Mutating a minibinder against 26S protease regulatory subunit 6A

The target is 26S protease regulatory subunit 6A from Poales, possibly a single domain of it.

Target sequence: MEVDEKPTEDYNDIGGLEKQIQELVEAIVLPMTHKDRFQKLGIRPPKGVLLYGPPGTGKTLMARACAAQTNATFLKLAGPQLVQMFIGDGAKLVRDAFQLAKEKAPCIIFIDEIDAIGTKRFDGEVSGDREVQRTMLELLNQLDGFSSDERIKVIAATNRADILDPALMRSGRLDRKIEF

Starting binder sequence: SHHSDEAEEEAFELIMLMMKVYEVLLLDFEDNGDEVGGLSGEEVIELLRKFYKLAKKNPEKLKEVREKLQKPFEEGDFEKIVKVLKKFIKKAQ

Computed backbone of the complex, before any changes:
């Protein structure tokens, strides 16, 4: 048996995990656990955070930890599951997830592999993925459609930040990026 | 495998502890300005870096540290939190 189950030296040597922890405490944990104190300071925390970096660097684990620390409902969406063949299925799933998050607040919505629906499109290639684009547009609408006063936070993760549509990172959406 | 799952759970527990420590200390900075338990912010960051590194190498000791931190967390006693972390660092070095 090789040493294929242990963390790599890079994983163990990522001194930046305390930085990622600090950023998530400031962006997600404190705003959810001490909302009144943050409101008095006039600080507007982000509505959403993008975690990007290689696979196996702890992005999902960190999102789970945020939910546990805040006693928030953890609602996971996988990007590939949002890619549906039937018209409207992906967009409906996104709408239903955000509605459920409002009902179960405090809630953290975790969107894994968000690049599956949020990839830039530049070619004149004939696309059979109009439904992926509709799902992406619904996600943008939902991100725009709740206030920072609601106890809902979005954490998205990708291993492919380089191909991600920048519309996702506009102000009021995933407007904090954390490198892993 | 079970080995991979155990390592993941150990990492999860350490991250949870670090998040709680940061949460409490950041609230103290807000209340008390630039010091926590007699330390500057830079000194606190260095303390947490040392703790994180040594705790990753000694995951079996995390349960004891969490137990010792339970009451200081409940009371918001930042000086006791710092003392527990410093004691762990001394023993683990």
């Amino acid at each position: 048996m090789e040493v294929d189950e242990k963390p790599t030296e890079d994983y163990n040597d990522i001194g930046g995990l305390e930085k990622q922890i600090q950023e998530l405490v400031e962006a997600i944990v404190l705003p959810m656990t001490h909302k009144d104190r943050f409101q008095k300071l006039g600080i507007r925390p982000p509505k959403g955070v993008l975690l990007y970096g290689p696979p196996g660097t702890g992005k999902t684990l960190m999102a789970r930890a945020c939910a546990a620390q805040t006693n928030a409902t953890f609602l996971k969406l996988a990007g590939p599951q949002l890619v549906q063949m039937f018209i409207g299925d992906g967009a409906k799933l996104v709408r239903d997830a955000f509605q459920l998050a409002k009902e179960k607040a405090p809630c953290i919505i975790f969107i894994d592999e968000i690049d599956a629906i949020g990839t830039k499109r530049f070619d004149g290639e004939v696309s059979g993925d109009r439904e992926v684009q509709r799902t992406m547009l619904e996600l943008l609408n939902q991100l725009d459609g709740f206030s920072s006063d609601e106890r809902i936070k979005v954490i998205a993760a990708t291993n492919r930040a380089d191909i991600l549509d920048p519309a996702l990172m506009r102000s009021g959406r995933l407007d904090r990026k954390i490198e892993f | 495998s079970h080995h991979s799952d155990e390592a993941e759970e150990e990492a999860f527990e350490l991250i949870m502890l670090m998040m709680k420590v940061y949460e409490v200390l950041l609230l103290d900075f807000e209340d008390n300005g630039d010091e926590v338990g007699g330390l500057s912010g830079e000194e606190v960051i260095e303390l947490l870096r040392k703790f994180y590194k040594l705790a990753k190498k000694n995951p079996e000791k995390l349960k004891e540290v969490r137990e010792k931190l339970q009451k200081p967390f409940e009371e918001g006693d930042f000086e006791k939190i710092v003392k527990v972390l410093k004691k762990f660092i001394k023993k683990a070095q």

All structures and binding outcomes described here are computational predictions, and none comes from an assay.

1. Is predicted binding to the target enhanced by the K20Q variant? No, it is essentially unaltered. Lys20, on the binder's first helix, only grazes target Gln69, and glutamine does the same, so the charge appears to matter little here. The starting design remains the parent, the best design so far and the basis for the next mutation.

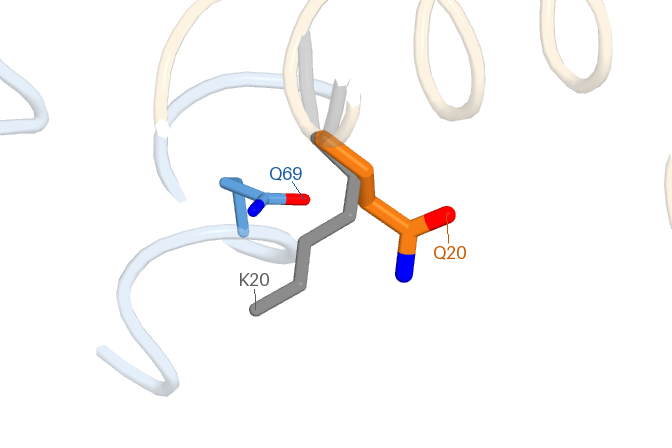
K20Q beside target Gln69, with the old side chain in gray, the new one in orange and the target residue in blue. These views use one predicted model apiece and draw its polar contacts as dashes; some don't hold up in repeat predictions, and the text doesn't count them.

2. How is predicted binding affected by A11Q? It isn't, really. Ala11 on the binder's first helix brushes target Tyr11 and Leu61, while the longer glutamine settles against Leu61. That closer fit brings no evident benefit, and the parent is unchanged.

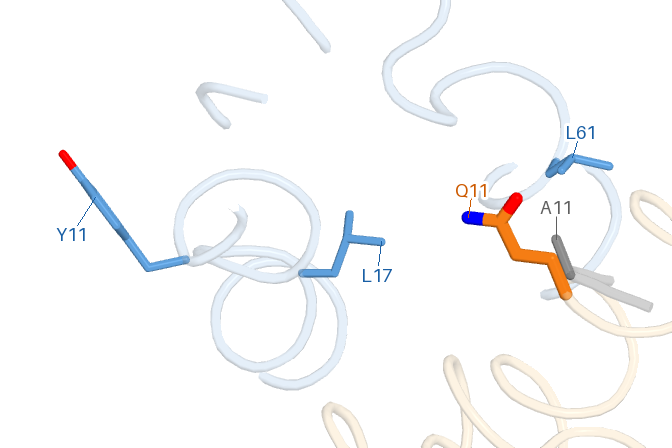
A11Q with target Tyr11, Leu17 and Leu61.

3. Would you expect M16Y with L27R to loosen this binder's hold on the target? Yes, the predicted hold loosens greatly. In the parent's first helix, Met16 lies against target Ala65, Ala68 and Gln69, and Leu27 against target Leu30 and His34. The mutant cannot be placed reliably on the target. A bulky ring may crowd the alanines, or a charge may suit the Leu27 site poorly, but neither cause is isolated. Both mutations are dropped.

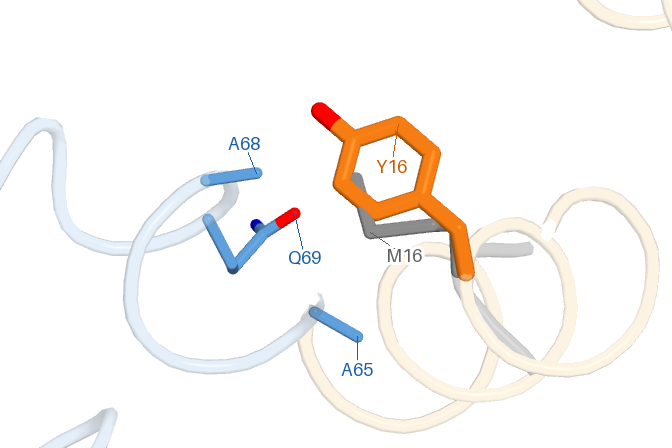
M16Y with target Ala65, Ala68 and Gln69.

4. Is modelled binding enhanced by E23N together with L26F? No, it is diminished. On the parent's first helix, Glu23 hydrogen-bonds to target Thr33 and Gln69, and both Glu23 and Leu26 touch target Leu30. Asparagine may be too short to keep those bonds, and phenylalanine may fit badly, but the mutant has no dependable pose to check. The parent stays.

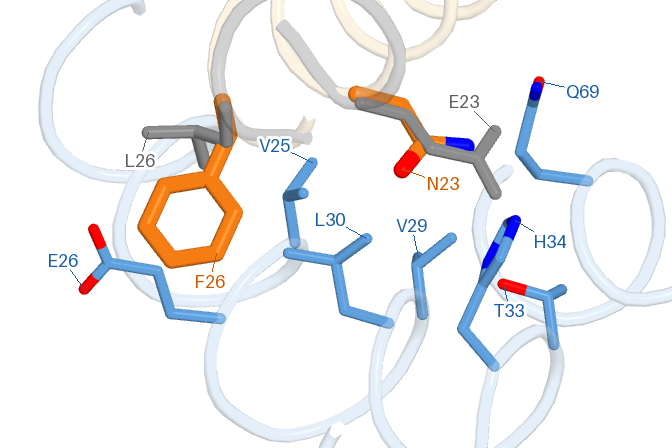
E23N and L26F with target Val29, Leu30, Thr33 and Gln69.

5. How do H3S and M18E affect predicted binding? Negatively. Both lie on the binder's first helix, where His3 makes no lasting contact and Met18 rests on target Ile21. Putting a carboxylate against that hydrophobic side chain is a plausible cost, although the mutations come together and the new pose is uncertain. Neither is kept.

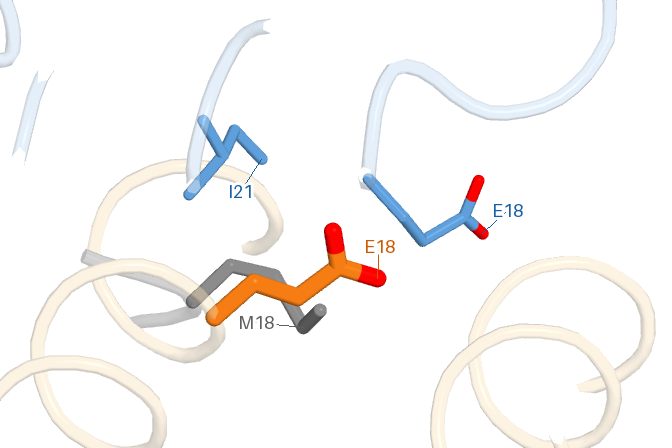
M18E with target Glu18 and Ile21.

6. Would you expect G41R and K57I to loosen the binder's hold? No, they are predicted to tighten it. Both sit on the binder's second helix. Gly41 has no side chain to offer, whereas Arg41 reaches target Glu26 and forms a salt bridge. Position 57 has no steady contact before or after, so the new charge pair is the likelier explanation, though it is not tested alone. This design becomes the parent.

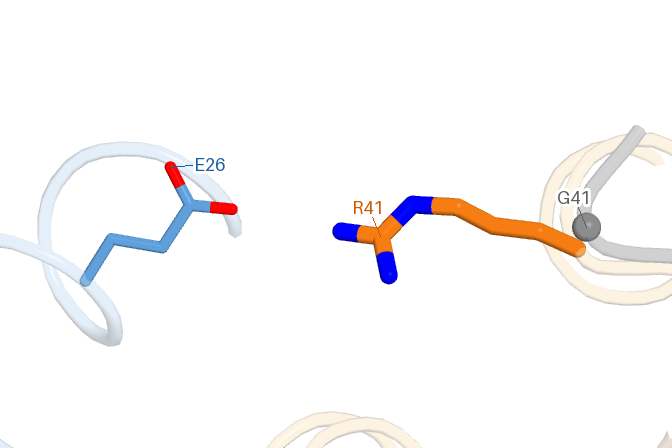
G41R with target Glu26.

7. Is predicted binding enhanced by the variant carrying E30L and K56R? Yes, it is enhanced. On the binder's first helix, Glu30 only skims target Arg37 in the parent, while its leucine replacement meets target Leu41. On the second helix, Lys56 leans on target Ile14, but Arg56 finds no steady partner. Binder Ile45 also gains contact with target Gln22. Added hydrophobic packing may explain the improvement, and both mutations pass into the new parent.

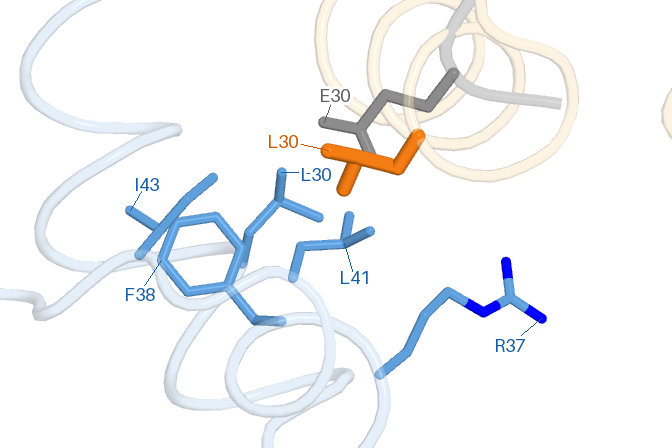
E30L with target Arg37, Phe38 and Leu41.

8. How is computed binding affected by L27Y? Positively, and by a large margin. Leu27 on the binder's first helix touches target Leu30 and His34. Tyrosine keeps both, and also lies against target Arg37 and hydrogen-bonds to it. A ring with a polar tip seems well suited to this partly greasy, partly polar patch. Binder Tyr22 gains packing with target Ile21, and binder Glu23 with target Val29 and Thr33, while binder Leu26 leaves target Leu30. This design is the new parent.

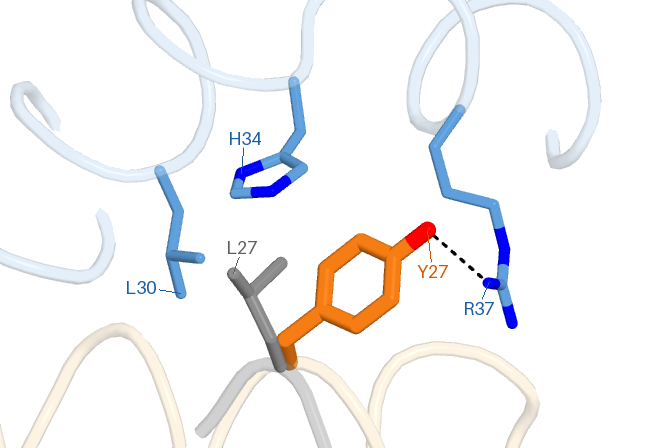
L27Y with target Leu30, His34 and Arg37.

9. Would you expect E23Q with D31E to loosen the hold? Yes, the modelled hold is much looser. On the binder's first helix, Gln23 keeps the hydrogen bond to target Thr33 but loses the one to Gln69, along with packing on Thr33 and His34. In the binder's loop, Glu31 pairs with target Arg37 as Asp31 does. Elsewhere, binder Ile15 leaves target Leu61, and binder Tyr22 trades target Ile21 for a hydrogen bond to Glu26. The thinner network around position 23 may contribute, and the parent stands.

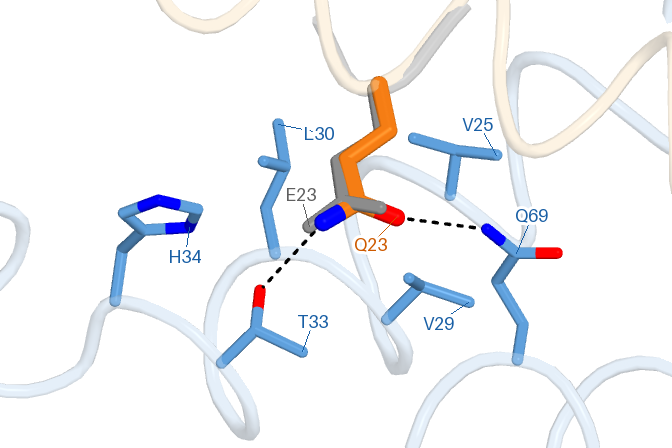
E23Q with target Val29, Leu30, Thr33, His34 and Gln69.

10. Is predicted binding enhanced by A7R plus D31E? No, it is diminished. Position 7 on the binder's first helix makes no stable contact as either residue. Loop residue Glu31 retains the salt bridge to target Arg37, but binder Tyr27 loses its hydrogen bond to that arginine. The longer acid may disturb the local geometry. Neither mutation is carried forward.

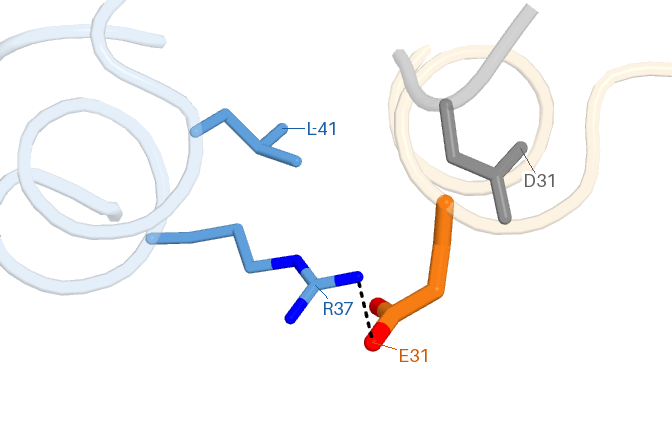
D31E with target Arg37 and Leu41.

11. How is modelled binding affected by F12M and Y27W? Very negatively. On the binder's first helix, Met12 touches target Leu61, Arg64 and Ala65, as Phe12 does, but lacks its flat ring. Trp27 stays against target His34 and Arg37, yet loses target Leu30 and the hydrogen bond to Arg37. Either change could be costly, and a new contact between binder Ile15 and target Ile21 does not compensate. The parent is retained.

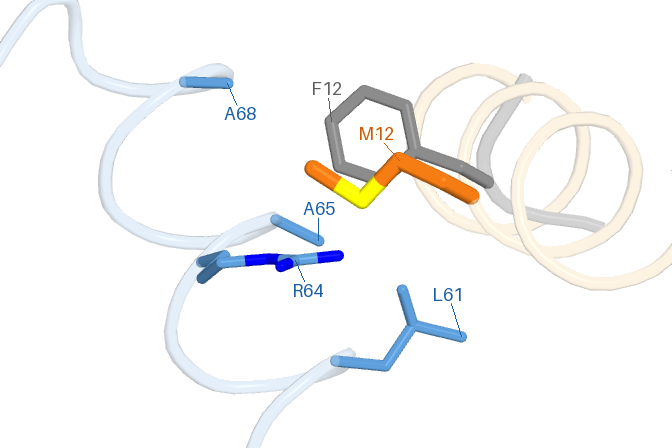
F12M with target Leu61, Arg64 and Ala65.

12. Would you expect I45H and Y52F to loosen the binder's grip? Yes, it is predicted to loosen sharply. On the binder's second helix, Ile45 sits against target Gln22, which histidine hardly reaches. Tyr52 lies on target Leu17 and Glu18, whereas Phe52 meets Ile14 and Glu18. Binder Glu23 also loses packing with target Thr33. Poorer fit at 45 or the missing hydroxyl at 52 could be responsible, and both mutations are discarded.

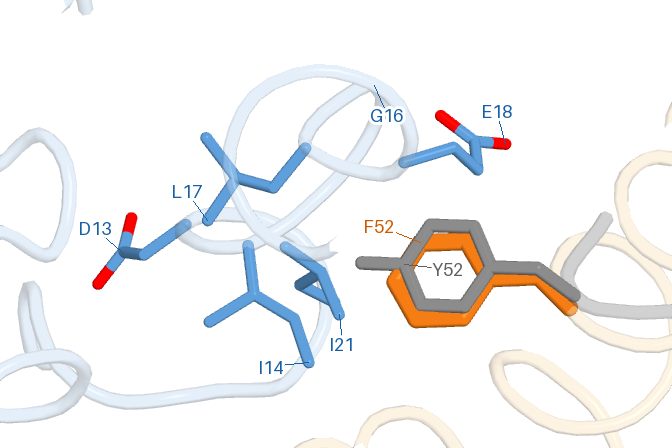
Y52F with target Ile14, Leu17 and Glu18.

13. Is computed binding enhanced by D31E alone? No, it is diminished. The loop's salt bridge to target Arg37 survives, and binder Glu8 even gains one with target Arg64, so the contacts do not explain the loss. This isolates a preference for the shorter Asp31, which the parent keeps. It also suggests that E23Q adds harm of its own to the larger drop in design 9.

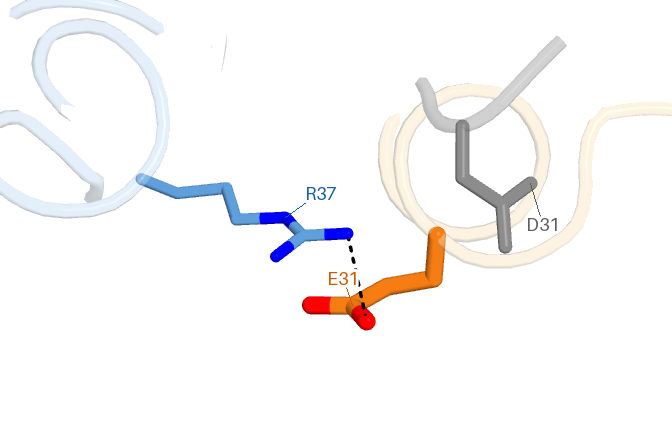
D31E with target Arg37, the old binder overlaid on the new pose.

14. How do R41A and R49I affect predicted binding? Negatively, and strongly so. On the binder's second helix, Ala41 cannot make the salt bridge to target Glu26. Ile49 touches target Glu18 as Arg49 does, but offers it no positive charge. Both mutations plausibly spoil the match to an acidic stretch of the target, in unknown shares. The parent keeps its arginines.

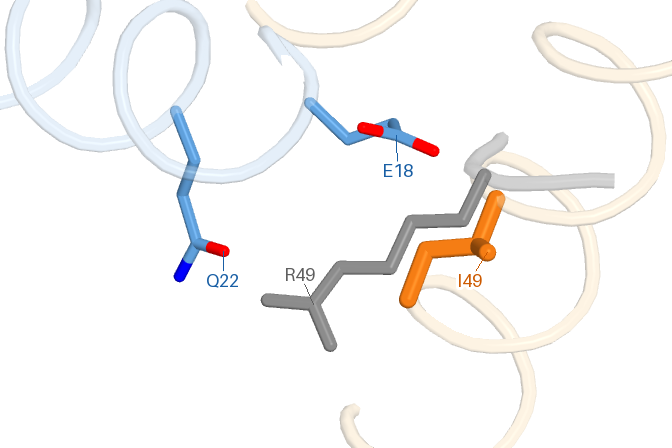
R49I with target Glu18 and Gln22.

15. Would you expect K20Q with Y52M to loosen the hold? Yes, the computed hold is far weaker. In this parent, Lys20 rests against target Gln69, which glutamine only brushes. Binder Met52 keeps target Glu18 but exchanges Leu17 for Ile14 and Ile21. The neutral result of K20Q in design 1 points toward the loss of tyrosine, although that comparison involves a different parent. Neither mutation is adopted.

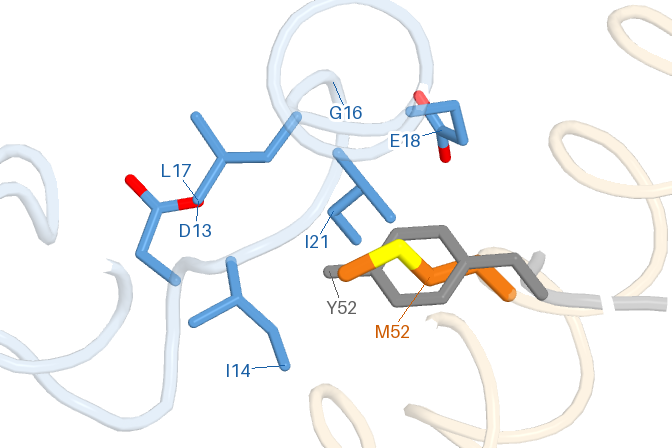
Y52M with target Ile14, Leu17, Glu18 and Ile21.

16. Is predicted binding enhanced by the I15V variant? No, it is diminished. Ile15 on the binder's first helix nestles against target Leu61 and Met62. Valine keeps both and also touches Ala65, so the contacts offer no clear reason. Being a carbon smaller, it may fill this hydrophobic site less snugly. The parent keeps Ile15.

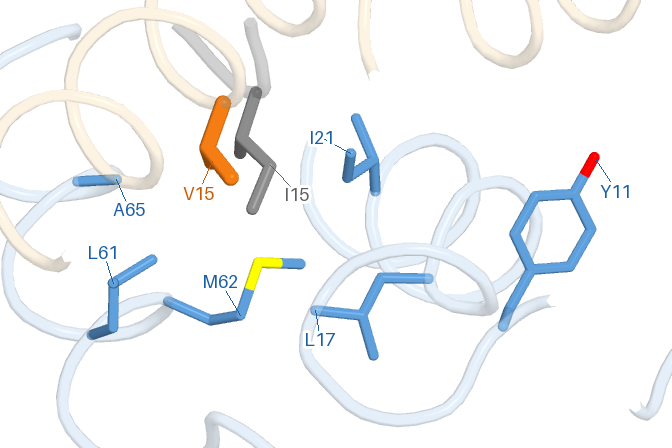
I15V with target Leu61, Met62 and Ala65.

17. How is modelled binding affected by I15A and Y52D? Very negatively. Binder Ala15 keeps target Met62 but loses Leu61. Binder Asp52 gives up tyrosine's packing and brings a negative charge close to target Glu18. Binder Glu23 also loses packing with target Thr33. Lost packing and repulsion probably outweigh the contacts gained by binder Met18, Leu26 and Leu30. The parent is unchanged.

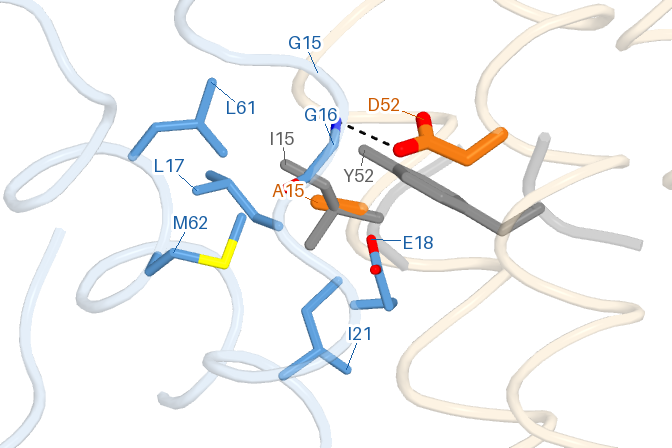
Y52D and I15A with target Leu17, Glu18, Leu61 and Met62.

18. Would you expect M16I and R41G to loosen this binder's hold? Yes, the predicted hold loosens greatly. Binder Met16 spans target Ala65, Ala68 and Gln69, while the shorter, branched isoleucine reaches only Ala65. Returning binder position 41 to glycine removes the salt bridge to target Glu26. Either loss could matter, and neither mutation is kept.

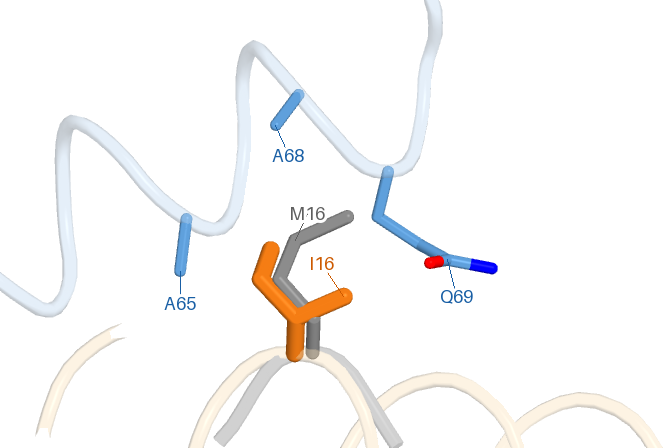
M16I with target Ala65, Ala68 and Gln69.

The best overall is design 8, which carries L27Y, E30L, G41R, K56R and K57I. It is predicted to bind far better than the starting design, and its interface is modelled with confidence.

Final binder sequence: SHHSDEAEEEAFELIMLMMKVYEVLLYDFLDNGDEVGGLSREEVIELLRKFYKLARINPEKLKEVREKLQKPFEEGDFEKIVKVLKKFIKKAQ

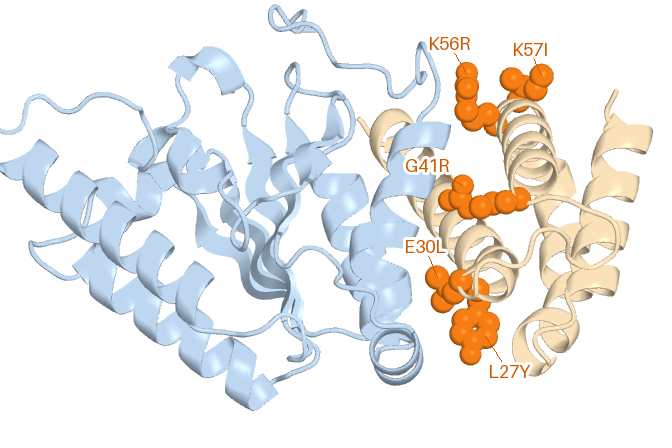
The final complex, with the target in pale blue, the binder in pale orange and the side chains that differ from the start as orange spheres.

The predictions favor a binder whose first helix lays sizeable hydrophobic side chains along the target's helices. Binder Phe12, Ile15, Met16 and Met19 cover the target surface from Leu61 to Gln69, while binder Met18 and Tyr22 meet target Ile21. Isoleucine is preferred to valine at 15. Met19 and Tyr22 are never varied, so their importance rests on contacts alone.

Around target Leu30 to Arg37, the predictions favor packing combined with well-placed polar groups. Binder Tyr27, with its ring and hydrogen bond, gives the clearest single gain. Glu23 appears best left to bond with target Thr33 and Gln69, and binder Asp31 outperforms glutamate opposite target Arg37. Leucine at binder position 30, which finally rests on target Phe38, is favored as part of a pair of mutations.

On the binder's second helix, the favored arrangement puts Arg41 against target Glu26, Ile45 against target Gln22, Arg49 beside target Glu18, and Tyr52 over target Leu17 and Glu18, though all of this evidence comes from paired mutations. The predictions argue against placing acids near target Glu18 or Ile21, shrinking the hydrophobic anchors, or removing the arginines that face the target's acids. They also counsel caution with conservative swaps, since a similar side chain can keep the same partners and still weaken predicted binding.